Engineer: The target is a Wzt C-terminal domain-containing protein from Actinomycetota.

Target sequence: MPLRVSFELRDASGLLVAGSGHSLDDVGSVRFDVERLPLADGRFRLRLGLTDESGERVYHWLDDALDFIVYPAGDERGVVRLEGEWSGEEIGAQAERVGT

Starting binder: GSVVEYVVPPERPELTGREISLSIELNAVVYRADDDDDDLRLAYKDVIVLRQGDKVVAVVTIVVVVDLSSQ

All structures and binding outcomes here are computed, not measured.

The first trial is L15F+L42Y in the binder. L15 touches target F68, and L42 touches target L3 and L50. What happens?

Analyst: The pair is predicted to impair binding. F15 adds target V70, while Y42 trades both leucines for hydrogen bonds to target M1 and D26. Losing that nonpolar packing may be the cost.

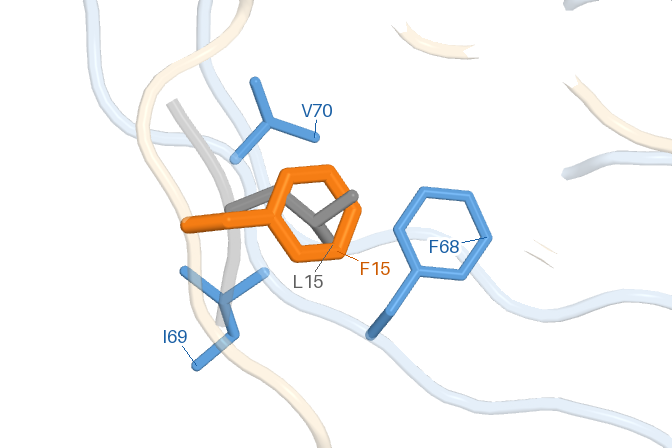
L15F beside target F68, I69 and V70, with the old side chain gray, the new one orange and target residues blue. Throughout, dashed lines are the polar contacts of just the one model drawn; the text counts only contacts that most of the models share.

Engineer: What about G17P+S69T? G17's backbone hydrogen-bonds to target Y71 and R81; S69 has no stable contact.

Analyst: It is predicted to be neutral, so the start remains the working design. The pose changes, and neither new residue holds a contact. Proline lacks a backbone NH, which may explain the rearrangement.

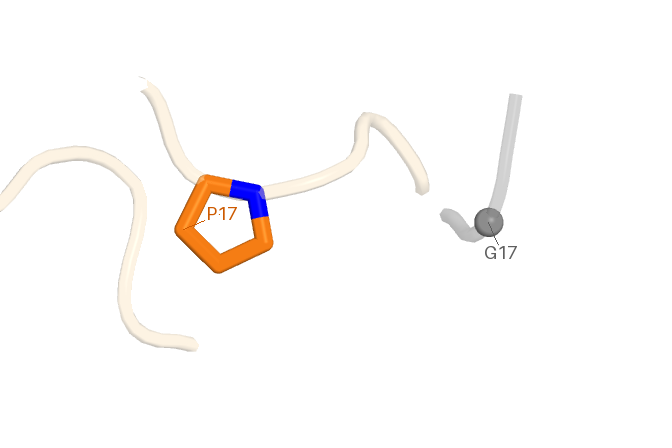
G17P, with the old binder overlaid on the new pose and no target residue close enough to draw.

Engineer: And L22A+L50S+Q71P? L22 rests on target L37, L50 on target L66 and F68, and Q71 grazes target R57.

Analyst: This variant is predicted to bind far worse. No reliable pose emerges, plausibly because two leucines that cover nonpolar target surface are gone.

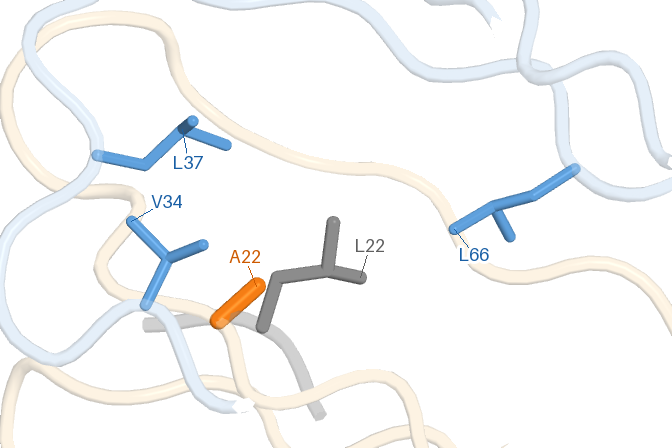
L22A overlaid on the earlier pose, near target V34, L37 and L66.

Engineer: P13A+L22D+Q71M revisits two of those positions and changes P13, which lies against target F68.

Analyst: It is predicted to be strongly deleterious. The binder cannot be placed confidently. A carboxylate beside target L37 would likely be costly, though that swap isn't isolated.

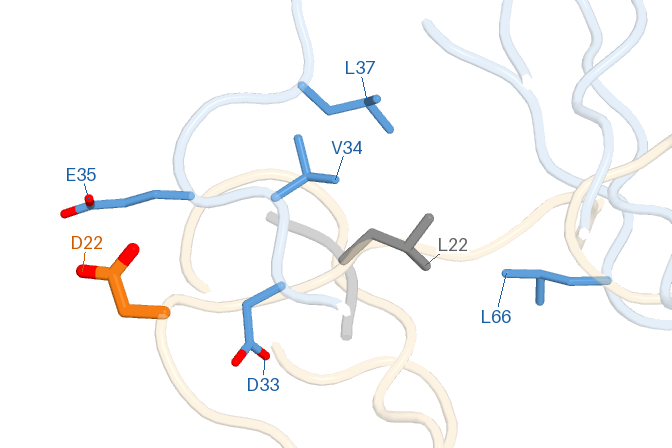
L22D overlaid on the earlier pose, near target V34, E35 and L37.

Engineer: How does E14Y+L15M fare? E14 touches target I69 and hydrogen-bonds to target Y71; L15 pairs with both backbones and touches target F68.

Analyst: The prediction is neutral. Y14 keeps the packing without the hydrogen bond, and M15 shifts to target V70. The backbone pairing survives and may matter more than these side chains.

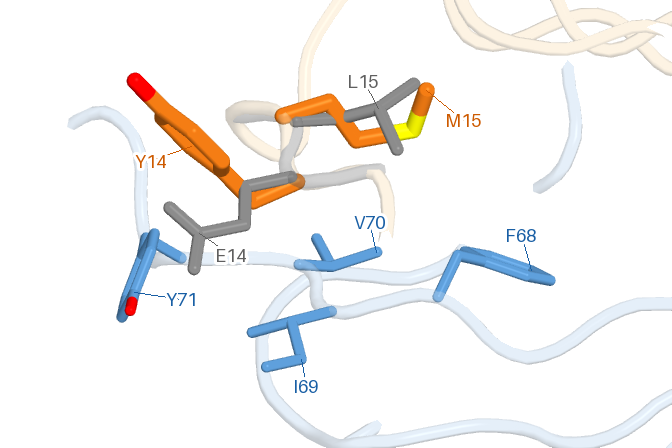
E14Y+L15M along target F68, I69, V70 and Y71.

Engineer: Next is L26A+Y44N. L26 contacts target V5 and V30, and Y44 contacts target L50 and H60.

Analyst: Together they are predicted to impair binding severely. There is no dependable pose to inspect, but shortening both side chains may leave the patch around target V5 and L50 uncovered.

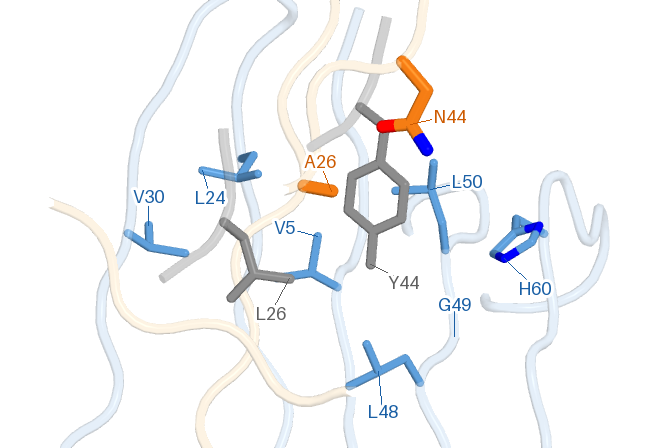
L26A+Y44N overlaid on the earlier pose, near target V5, V30, L50 and H60.

Engineer: L26S+N27T replaces that same leucine, along with N27, which hydrogen-bonds to target S29.

Analyst: This is predicted to improve binding and becomes the working design. S26 keeps the backbone bond to target V30, T27 packs against target S29, and binder A28 and Y44 gain target L24 and V5, respectively. Threonine's preference for strands may steady the pairing, but neither swap is tested alone.

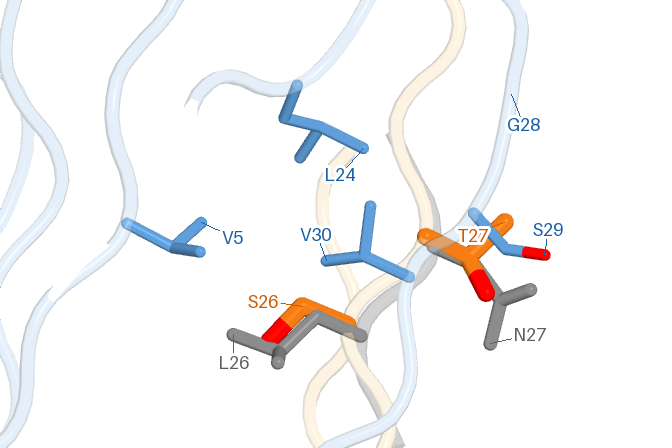
L26S+N27T beside target V5, L24, S29 and V30.

Engineer: From there, R12E+I24M+E25K? R12 forms a salt bridge with target D67 but lies near target R43. I24 touches target F7 and L46, and E25 bridges to target R31.

Analyst: The set is predicted to be neutral. E12 attracts target R43 but repels target D67, probably an even trade. M24 loses target L46 and K25 loses the salt bridge, with no evident net cost.

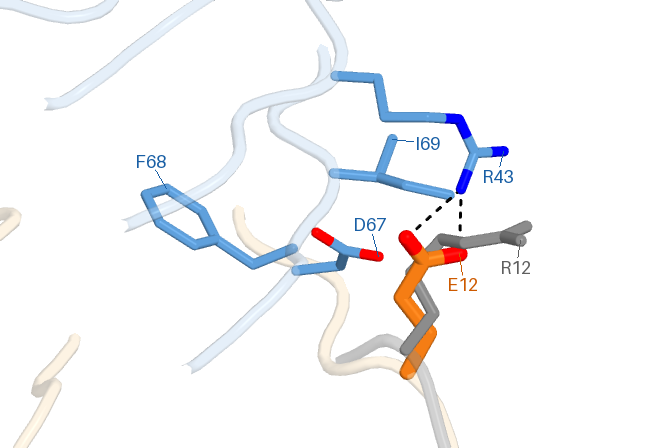
R12E among target R43, D67, F68 and I69.

Engineer: What of P13A+I62V? P13 sits on target F68, and I62 on target L62.

Analyst: They are predicted to be harmless, without a gain. A13 gives up that packing but bonds to the backbones of target D67 and I69, which may compensate. V62 still reaches target L62.

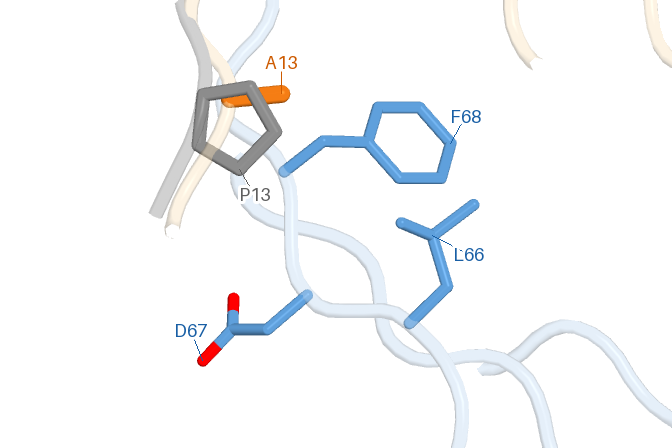
P13A beside target L66, D67 and F68.

Engineer: And A28V+V30A? A28 touches target L24 and pairs with target G28; binder V30 pairs with target D26.

Analyst: Predicted binding is about the same. V28 adds target L3, while A30 lets go of target D26, so gain and loss may cancel.

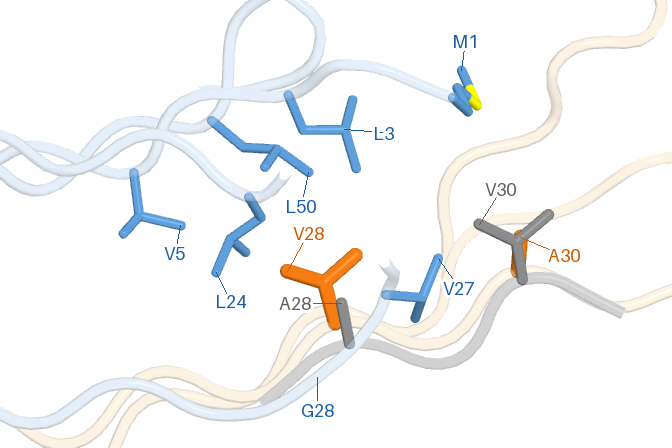
A28V+V30A near target L3, L24, V27 and G28.

Engineer: Then E14Q+A28Q+L50V. E14 bonds to target Y71, A28 sits by target L24, and binder L50 covers target L66 and F68.

Analyst: That is predicted to be very harmful. The pose shifts: Q14 meets target H60, V50 meets target L50, and Q28 has no lasting partner. Glutamine may be too large at 28, or valine too short at 50.

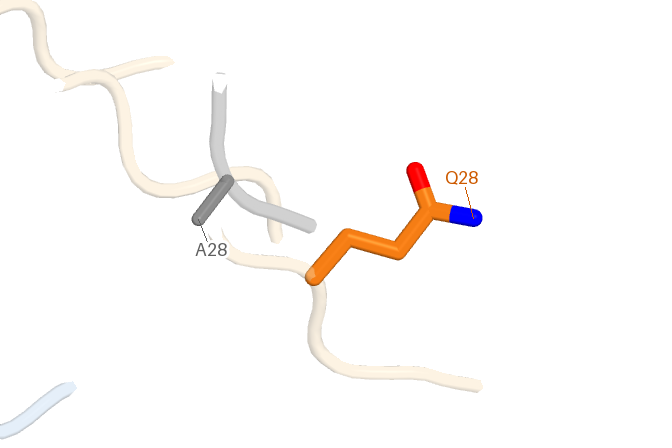
A28Q, with the old binder overlaid on the new pose and no target residue within drawing range.

Engineer: How about V4M+E25H? V4 only brushes target H60, and E25 has its salt bridge to target R31.

Analyst: The predicted effect is neutral. M4 makes no stable contact, and H25 still leans on target R31, suggesting that the charge pair is dispensable.

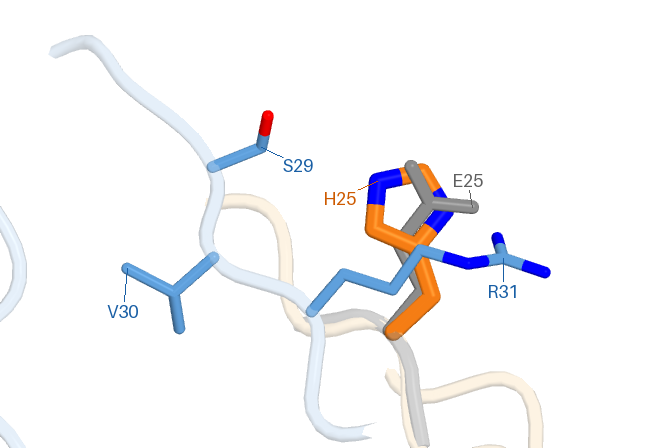
E25H beside target S29, V30 and R31.

Engineer: And L22V+A28N+Q71E? L22 and A28 pair with target V34 and G28 and touch target L37 and L24; Q71 skims target R57.

Analyst: The variant is predicted to bind much worse, and its placement is uncertain. Shorter reach at 22 or a larger polar group at 28 could disturb the paired strand.

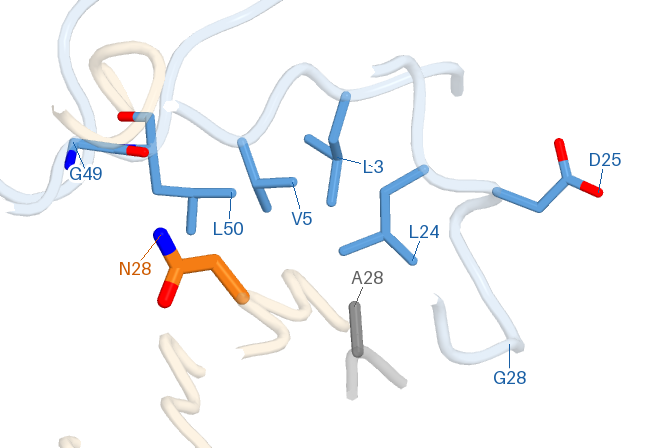
A28N overlaid on the earlier pose, near target L3, V5, L24 and G28.

Engineer: Next, E25L+L42D+I62L. The old residues contact target R31, L3 and L62, respectively.

Analyst: These swaps are predicted to be highly deleterious. L25 still touches target R31, and binder L62 adds target A65, but D42 disengages. A short, charged side chain facing target L3 is the likeliest cause, although distant contacts with target D67, F68 and Y71 also weaken.

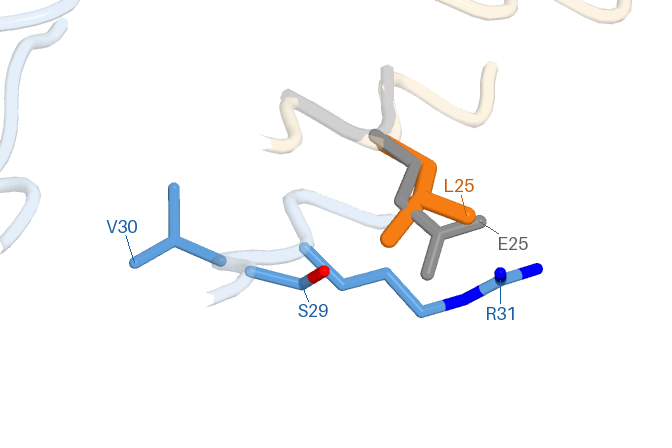
E25L beside target S29, V30 and R31.

Engineer: What does P9K+E14R+Y44K do? P9 has no regular partner, E14 bonds to target Y71, and Y44 lies on target V5 and L50.

Analyst: It is predicted to be beneficial, and all three swaps join the working design. K9 forms a salt bridge with target D64 and hydrogen-bonds to its backbone. R14 keeps the bond to target Y71 and adds target I69. K44 retains both contacts, presumably through its hydrocarbon stem. The new salt bridge may contribute, but the credit cannot be divided.

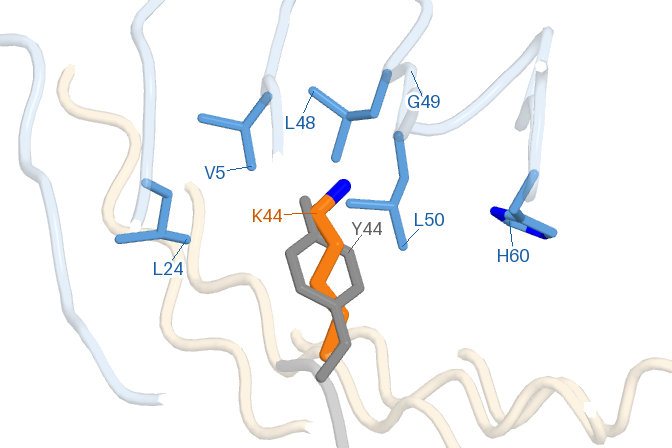
Y44K near target V5, L24, L48, L50 and H60.

Engineer: On that design, P13A+G17P+A28V? P13 touches target L66 and F68, G17 pairs with target Y71, and A28 touches target L24.

Analyst: The combination is predicted to impair binding greatly. No trustworthy pose results. Each swap appears in an earlier neutral trial, so small strains may add up, or the changed background may matter.

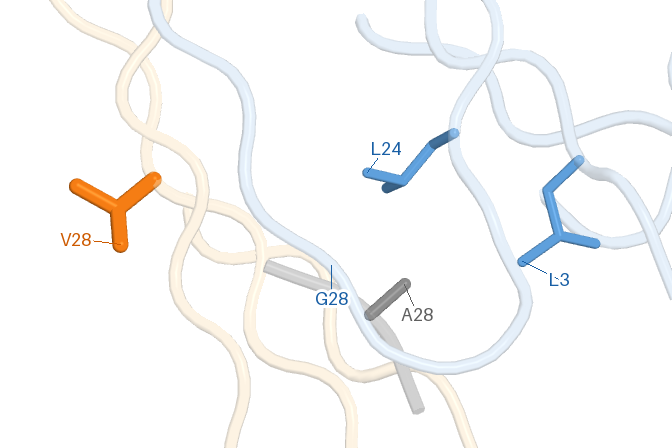
A28V overlaid on the earlier pose, near target L3, L24 and G28.

Engineer: And I20T+L22F+L42K? I20 contacts target L37 and V70, L22 contacts target L37, and L42 contacts target L3, L50 and Y59.

Analyst: It is predicted to bind worse. T20 loses target V70, and F22 moves to target V34 and L46. K42 gains a salt bridge with target D26 but leaves target L50 and Y59. The polar gains apparently fail to repay the lost packing.

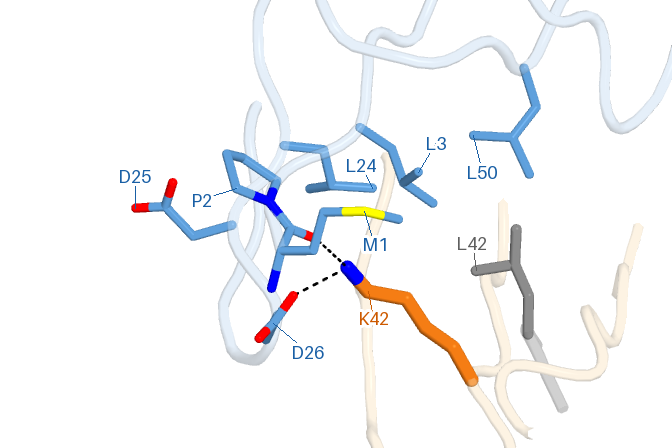
L42K near target M1, L3, D26 and L50.

Engineer: What about P13A+R14E+T27Q? P13 covers target L66 and F68, R14 touches target I69 and Y71, and T27 hydrogen-bonds to target S29.

Analyst: This trial is predicted to be neutral. A13 trades packing for a backbone bond to target D67, E14 still bonds to target Y71, and Q27 touches target S29 without the hydrogen bond. Preserved strand pairing probably cushions the changes.

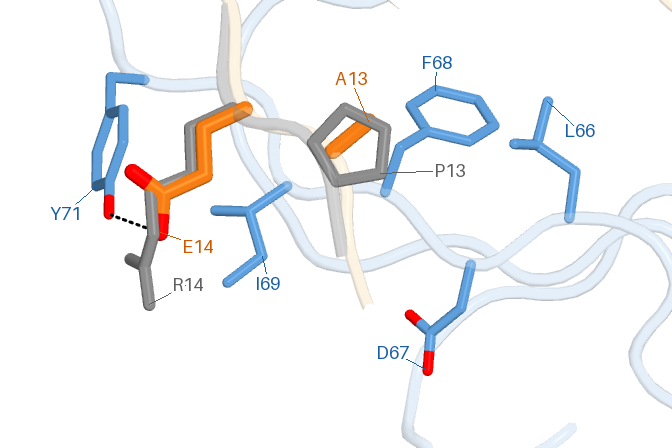
P13A+R14E along target L66, D67, F68, I69 and Y71.

Engineer: Which design is best overall?

Analyst: The one carrying P9K+E14R+L26S+N27T+Y44K, which has a confidently modelled interface and is predicted to bind better than the start.

Final sequence: GSVVEYVVKPERPRLTGREISLSIESTAVVYRADDDDDDLRLAKKDVIVLRQGDKVVAVVTIVVVVDLSSQ

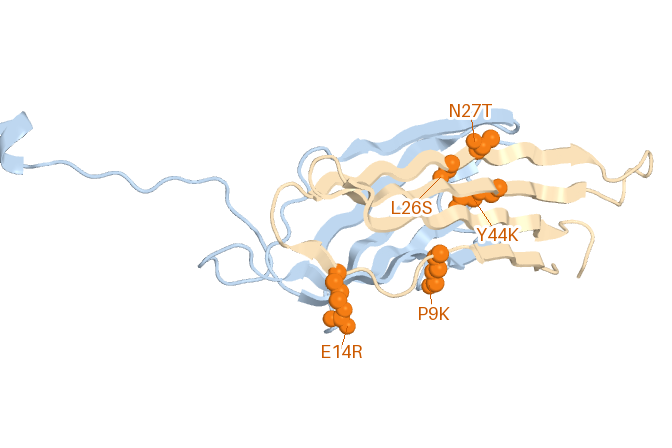
The final complex, with the target pale blue, the binder pale orange and side chains that differ from the start as orange spheres.

Engineer: So what does this target want from a binder?

Analyst: The predictions favor backbone pairing along two target edges: binder residues 13 to 17 with target I69 and Y71, and binder residues 20 to 30 with the target stretch from L37 back to D26. Between those edges, they favor aliphatic side chains on the target's nonpolar surface, as at binder I20, L22, L42 and L50, though the evidence comes from combined swaps.

Elsewhere on the binder, they favor a small nonpolar residue at 28, serine and threonine together at 26 and 27, a side chain at 44 long enough to reach target V5 and L50, and lysine at 9 near target D64. Binder positions 12, 14 and 25 accept either charge.

The changes to avoid are those that accompany predicted losses: replacing the leucine at 22, shortening 50, putting polar or charged groups at 42, or placing an amide at 28. Proline at 17 is also risky, since both variants carrying it alter or lose the pose.